# A nanobody against a plant phospholipase A2

The starting design is a 123-residue nanobody that sits against a largely helical face of a flowering-plant phospholipase A2. All structures and outcomes described here are computed, and none has been checked by experiment.

Target sequence: MGGRGRAHGSSAMLLLFALLLSLVPSEGASPSRSRQQQVPCSKSCVAENCHTVGIRYGKYCGVGWTGCPGEKPCDELDACCKVHDECVGKQGVLNVECHEKFKGCIKKVKKSGKAGFSRKCPYETAMPTMIQGMDVAILFSQLGNKNIEL

Starting nanobody: QVQLQESGGGLVQAGGSLRLSCAASGQNLSNYVFGWFRQAPGKEREFVALIMWVFGFTYYADSVQGRFTISRDNAETTVYLQMNSLKPEDTAVYYCAANDSFGKLTEKAFDYWGQGTQVTVSS

Predicted starting complex, target first:
């Protein structure tokens, strides 16, 4: 591994930007671990932008997208997102363990063979989109730690 | 589950350009991360570039950043490596590789490999 093999492309910054900007107001608003979020919460099961980093799925899946307190997830994939939202809320969006656990959760749902709530964003579309989004987040979390071997 | 076939290698003068192609076949290609690796004689295989199929995120080794561009063509299920400003140290066998996104993203997680294509950059 080269110690200077950092990603510098606009695509890398765009994806990290999308993952972080939706969760982070400007740093002047709340510099502590207890961030003040102005993110609207969802009570509806949606399915939008299924092939992009801007995916919104169920109530809990998506950058800048989360379910209102107490809302039942729309399906088992959405439940994985709920747990991930809670993990990153406590540990921060750069916590690799949160992202790896999310991928693990998705893999279990895939193995179950169950269909999701949406025909517009079937699991065959939604799961790769979310997993690859997590791979980007993991890459960016590890660039400063120099743990990535590709 | 995925098969990879490289093409486009050859001999080129320093400063020149070359485009490698990797034809991918298999099911659920959107589940995969694709990459290019290279191996010079007597050296270990090293990472060059990757692309995530779903939304085209790319990542490059420092040694090729700004000179090489990885891209994809959904219609023909092909991954490309455009190599510009080639240097003699770019001489290597270039391999296309694929990683199932449901695995870990590490060099050890790339399970599918092409046969390689030789790139030789003369001074």
């Amino acid at each position: 591994m080269g110690g200077r093999g950092r990603a510098h492309g606009s695509s890398a910054m765009l994806l990290l930007f999308a993952l972080l900007l939706s969760l982070v107001p400007s740093e002047g608003a709340s510099p502590s671990r207890s961030r003040q979020q102005q993110v609207p919460c969802s009570k509806s099961c949606v399915a939008e932008n299924c092939h992009t980093v801007g995916i919104r799925y169920g109530k809990y899946c998506g950058v800048g997208w989360t379910g209102c307190p107490g809302e039942k997830p729309c399906d088992e994939l959405d439940a994985c997102c709920k747990v991930h939202d809670e993990c990153v809320g406590k540990q921060g969006v750069l916590n690799v363990e949160c992202h790896e656990k999310f991928k693990g959760c998705i893999k279990k749902v895939k193995k179950s063979g169950k269909a999701g709530f949406s025909r517009k964003c079937p699991y065959e579309t939604a799961m790769p989109t979310m997993i690859q989004g997590m791979d980007v987040a993991i890459l960016f979390s590890q660039l400063g730690n120099k743990n990535i071997e590709l | 589950q995925v098969q990879l076939q490289e093409s486009g290698g050859g001999l080129v003068q320093a400063g020149g350009s070359l485009r490698l192609s990797c034809a991918a076949s298999g099911q659920n290609l959107s589940n995969y991360v694709f990459g290019w690796f290279r191996q010079a004689p007597g050296k270990e295989r090293e990472f060059v570039a990757l692309i995530m199929w779903v939304f085209g995120f790319t990542y490059y080794a420092d040694s090729v950043q700004g000179r090489f561009t990885i891209s994809r063509d959904n219609a023909e299920t092909t991954v490309y490596l455009q190599m510009n400003s080639l240097k003699p140290e770019d001489t290597a066998v270039y391999y296309c590789a694929a990683n199932d996104s449901f695995g870990k993203l590490t060099e050890k997680a790339f399970d599918y490999w092409g046969q390689g294509t030789q790139v030789t950059v003369s001074s």

Numbering runs sequentially along each chain, without an antibody scheme. In the binder's CDR2 loop, Met52, Val54, Phe55 and Phe57 cover the target helix from Pro128 to Leu139, where Gln132 takes hydrogen bonds from all three CDRs. Phe102 of CDR3 lies near target Lys107, while binder Tyr59 and nearby framework residues meet the ends of the target chain. Each variant is compared with the baseline, the best design so far.

## Tyr59Met

Binder Tyr59 rests against target Gly5, Arg6, Ala7 and Leu150 and hydrogen-bonds to the Gly5 backbone. If Tyr59Met is made, binding is predicted to be poorer. The variant cannot be placed reliably on the target. Methionine has neither ring nor hydroxyl, and either loss may matter.

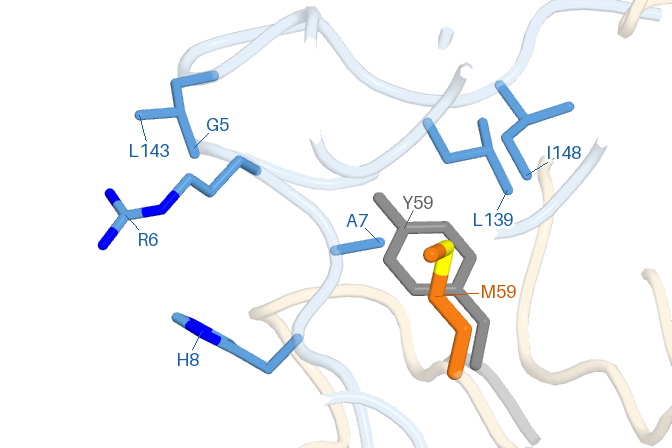
Tyr59Met near target Gly5, Arg6 and Ala7, with the old side chain gray, the new one orange and target residues blue. The close-ups each come from a single predicted structure, whose polar contacts are dashed; only those that persist from model to model count as bonds in the text.

## Phe55Ile

Binder Phe55 contacts target Thr52, Thr129, Gln132 and Gly133. When Phe55Ile is introduced, predicted binding improves greatly, and this variant becomes the baseline. Isoleucine trades target Gly133 for Val53, and its backbone gains a hydrogen bond to Gln132. A compact, branched side chain probably fits between the target's loop and helix better than a ring does.

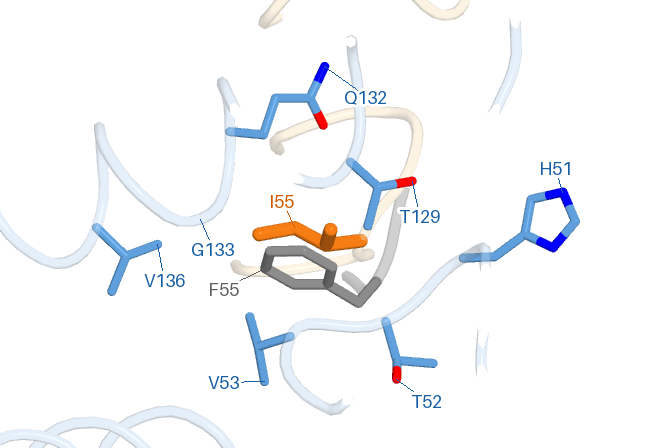
Phe55Ile among target Thr52, Val53, Thr129 and Gln132.

## Asn31Asp

Asn31, in CDR1, only grazes target Lys110, Pro128 and Gln132. With Asn31Asp, predicted binding is essentially unaffected, and the baseline stands. The aspartate forms a salt bridge with target Lys110, but binder Ile55 loses its backbone bond to target Gln132. Gain and loss may cancel.

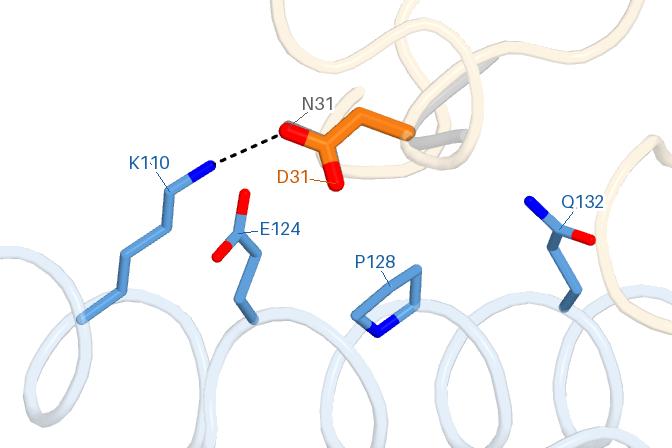
Asn31Asp beside target Lys110, Pro128 and Gln132.

## Phe57Arg/Phe102Arg

Binder Phe57 lies on target Ala12, Val136, Leu139 and Phe140, and binder Phe102 on target Lys107, Lys110, Met127 and Ile131. The expected effect of Phe57Arg/Phe102Arg is much weaker binding. No dependable pose emerges. Placing positive charge on a hydrophobic patch or beside lysines is plausibly costly, though the two edits cannot be judged separately.

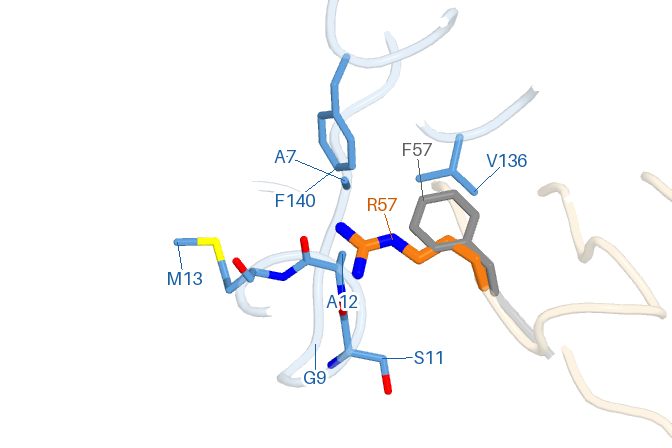
Phe57Arg, with the variant laid onto the earlier design's pose, near target Ala12, Val136 and Phe140.

## Phe102Trp

Besides that packing, binder Phe102 makes a backbone hydrogen bond to target Lys107. If it becomes tryptophan, binding is expected to be poorer. The indole keeps these contacts and adds target Ile106, while a backbone bond to target Gln132 is lost at binder Ile55 and gained at Tyr32. The larger ring may disturb the seating of the other loops.

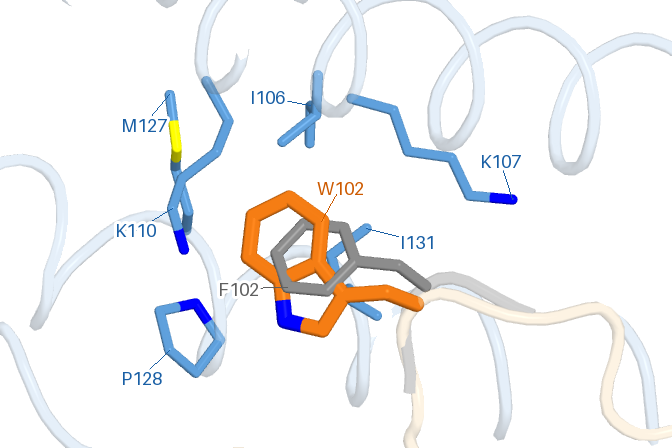
Phe102Trp against target Ile106, Lys107, Lys110, Met127 and Ile131.

## Ser101Asn

Ser101, in CDR3, touches target Ile131 and hydrogen-bonds to Gln132. When Ser101Asn is introduced, predicted binding declines. Asparagine bonds to target Lys107 instead, the nanobody shifts, and binder Phe102 moves from target Lys107 and Lys110 toward Asp135. The longer side chain seems to draw CDR3 into a less favorable arrangement.

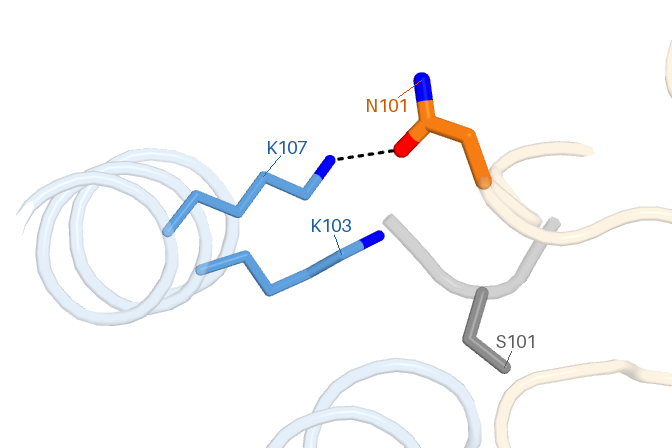
Ser101Asn, with the old binder laid onto the new pose, near target Lys103 and Lys107.

## Leu29Ser

Leu29, in CDR1, has no consistent contact with the target. With Leu29Ser, predicted binding suffers. Serine makes no lasting contact either, but its neighbors rearrange: binder Asn31 and Tyr32 gain backbone bonds to target Gln132 as Ser30 loses its own. These contacts do not explain the decline; leucine may support the loop from within.

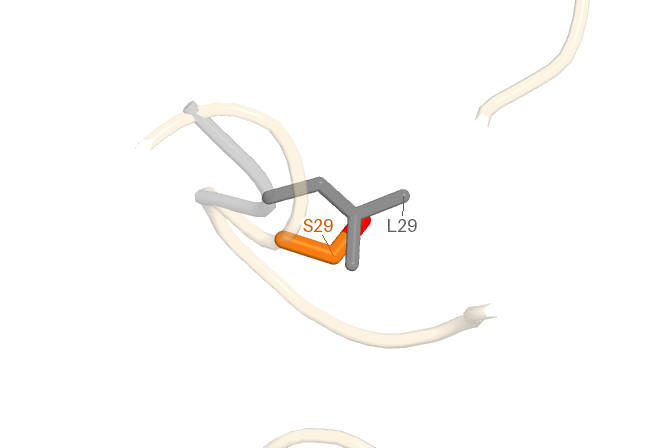
Leu29Ser, with no target residue close enough to be drawn.

## Gly103Thr

Gly103, in CDR3, bonds through its backbone to target Lys103. The computed effect of Gly103Thr is stronger binding, and the edit joins Phe55Ile in the baseline. The backbone now bonds to target Gln142, and the nanobody settles differently. Binder Ser30 reaches target Pro128, and binder Asn31 and Tyr32 make backbone bonds to target Gln132, although binder Phe47, Val54 and Phe102 each give up some packing. Threonine restricts the backbone more than glycine and may favor this seating.

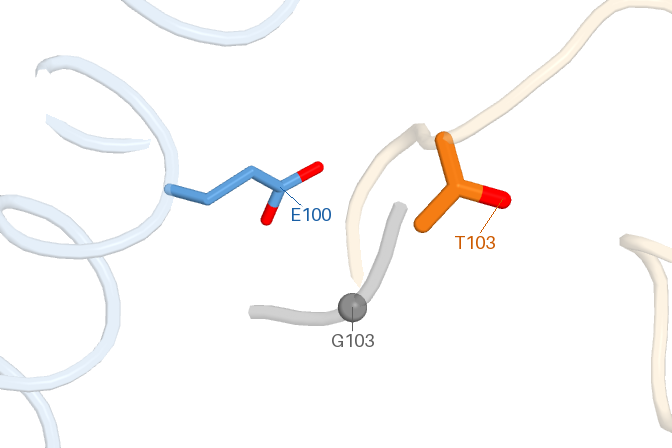
Gly103Thr, with the old binder laid onto the new pose, near target Glu100.

## Val33Ser/Lys104Glu

Val33 of CDR1 has no regular target partner, and Lys104 of CDR3 only brushes target Gln142. If Val33Ser/Lys104Glu is made, binding is predicted to be comparable, so neither edit is kept. Serine skims target Gln132 and glutamate skims Gln142. The pose moves, but both side chains remain peripheral, which may be why even a charge reversal is tolerated.

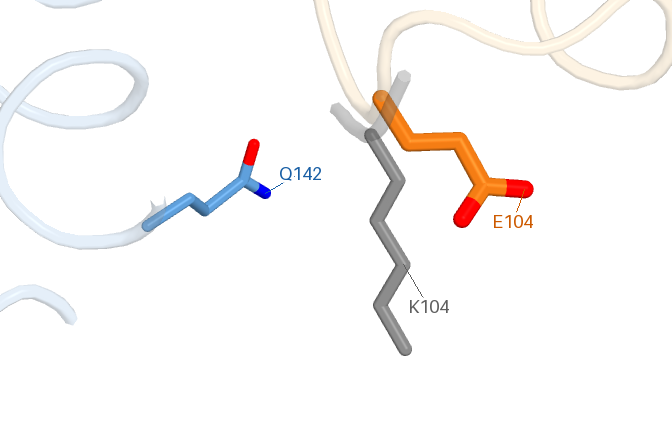
Lys104Glu beside target Gln142.

## Ser30Phe/Ile55Tyr

Binder Ser30 touches target Pro128, binder Ile55 touches target Thr129 and Gln132, and both backbones bond to Gln132. When Ser30Phe/Ile55Tyr is introduced, predicted binding declines sharply. The phenylalanine loses the Pro128 contact, while the tyrosine spreads onto target Thr52, Val53, Gly133 and Val136 and bonds to the Thr129 backbone. Broader contact need not mean better fit. The result agrees with a ring being unwelcome at binder position 55, but Ser30Phe may share the cost.

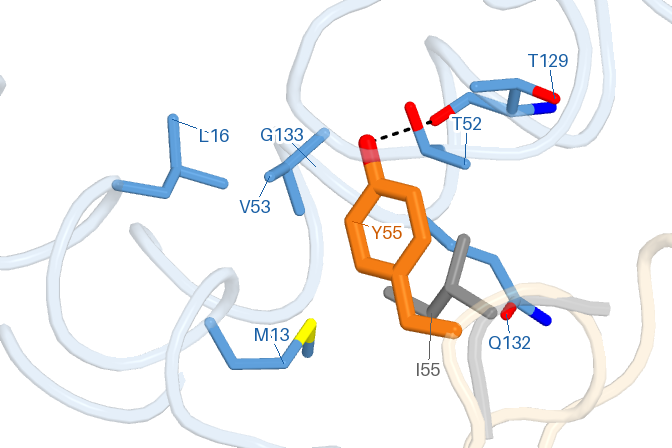
Ile55Tyr among target Thr52, Val53, Thr129, Gln132 and Gly133.

## Met52Thr

Binder Met52 stretches across target Gln132, Asp135 and Val136. With Met52Thr, modelled binding suffers. Threonine scarcely reaches Gln132, the pose shifts, and binder Asn31 and Tyr32 lose their backbone bonds to that residue. Methionine's length and flexibility probably let it cover a turn of helix that a short, branched side chain cannot.

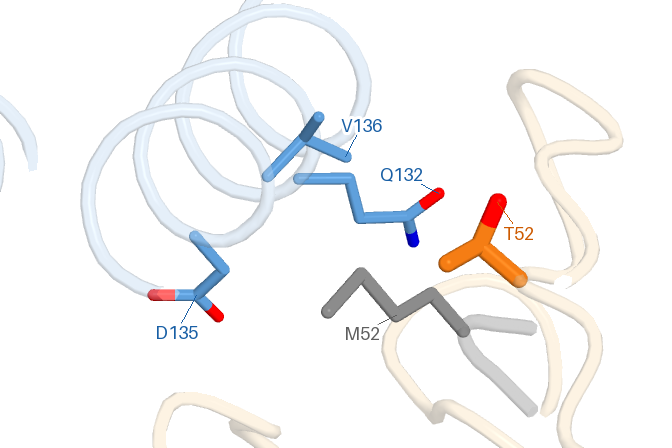
Met52Thr facing target Gln132, Asp135 and Val136.

## Tyr59Gln/Leu105Ser

In the current baseline, binder Tyr59 lies on target Leu139 and Leu143, and Leu105 of CDR3 also meets Leu139. The expected effect of Tyr59Gln/Leu105Ser is far weaker binding. Glutamine keeps only a glancing contact with Leu139, serine has no stable partner, and the nanobody moves. Together, the polar replacements probably leave the target's leucines poorly covered.

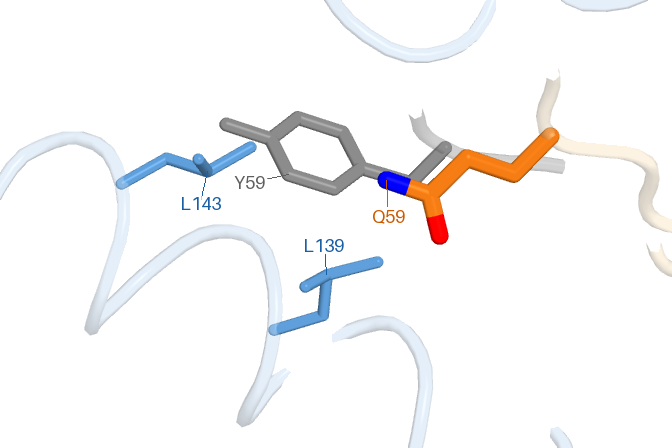
Tyr59Gln beside target Leu139 and Leu143.

## Tyr32Ser/Tyr59Ile

Tyr32 of CDR1 bonds through its backbone to target Gln132, while binder Tyr59 covers target Leu139 and Leu143. If Tyr32Ser/Tyr59Ile is made, binding is predicted to be much poorer. Serine retains the backbone bond, but isoleucine reaches only Leu139, and in the altered pose binder Ser101 loses its bond to target Lys103. Hydrophobicity alone may not replace Tyr59, although removal of the Tyr32 ring could also contribute.

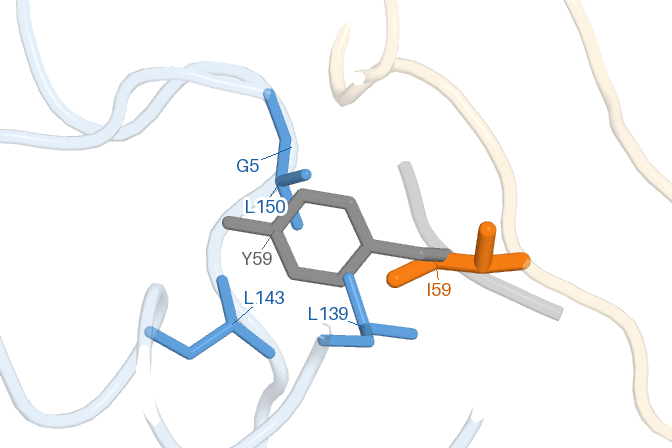
Tyr59Ile near target Gly5, Leu139, Leu143 and Leu150.

## Tyr59Lys/Ser101Gly

Binder Tyr59 sits on the same leucines, and binder Ser101 hydrogen-bonds to target Lys103. When Tyr59Lys/Ser101Gly is introduced, predicted binding falls steeply. The new lysine contacts target Leu150 instead, glycine bonds to target Lys103 through its backbone, and CDR1 loses contacts as the pose changes. A charge that suits the leucine patch poorly, a looser CDR3, or both could be responsible.

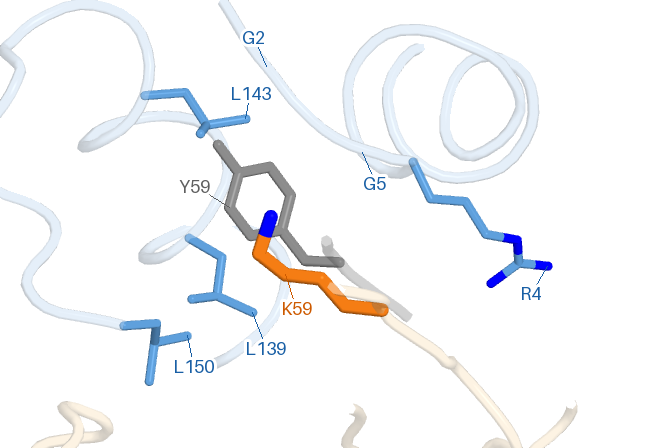
Tyr59Lys near target Leu139, Leu143 and Leu150.

## Asn31Asp/Val54Ala

Binder Asn31 and Val54 each touch target Pro128 and make a backbone bond to Gln132. With Asn31Asp/Val54Ala, predicted binding improves, and both edits are kept. The pose adjusts, aspartate forms a salt bridge with target Lys110, and alanine preserves valine's contacts with less bulk. Asn31Asp alone is neutral in an earlier baseline, so the gain may come from the alanine, from a salt bridge better placed in this setting, or from the combination.

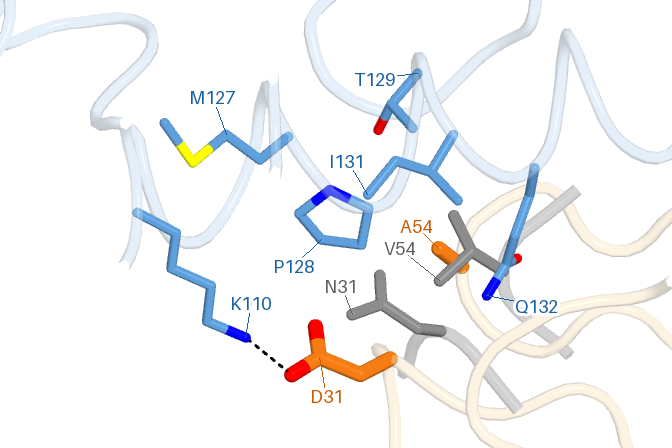
Val54Ala and Asn31Asp near target Lys110, Pro128 and Gln132.

## The resulting design

The best design overall is Asn31Asp/Val54Ala/Phe55Ile/Gly103Thr. It is predicted to bind far better than the starting nanobody, and its interface is modelled with confidence.

Final nanobody: QVQLQESGGGLVQAGGSLRLSCAASGQNLSDYVFGWFRQAPGKEREFVALIMWAIGFTYYADSVQGRFTISRDNAETTVYLQMNSLKPEDTAVYYCAANDSFTKLTEKAFDYWGQGTQVTVSS

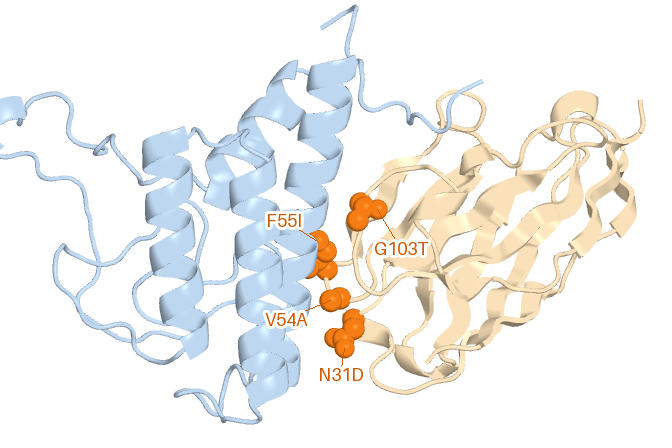
The whole final complex, with the target pale blue, the binder pale orange and side chains that differ from the start as orange spheres.

## What this target wants from a binder

The predictions favor a binder that surrounds target Gln132 with backbone hydrogen bonds from CDR1 and CDR2 and covers the rest of that helix with nonpolar side chains. On the binder, this means a long methionine at 52, a compact isoleucine at 55, and aromatic rings at 57 and 59 over target Val136, Leu139, Phe140 and Leu143, with binder Leu105 alongside. Binder Tyr59 also bonds to the target's N-terminal loop, and every variant replacing it fares worse.

In CDR3, the predictions favor a small serine at 101, threonine at 103, and phenylalanine at 102, which ends up against target Asp135, Ile138, Leu139 and Gln142. Binder Asp31, facing target Lys110, is favored in combination with a small alanine at binder position 54.

Single edits to avoid are those that shorten Met52, enlarge Ser101 or Phe102, restore phenylalanine at 55, or turn Leu29 into serine, even though it lies away from the target. Paired edits further caution against polar or charged replacements at binder positions 57, 59, 102 and 105. Throughout, predicted binding appears to depend more on how well a side chain fits than on how much of the target it touches.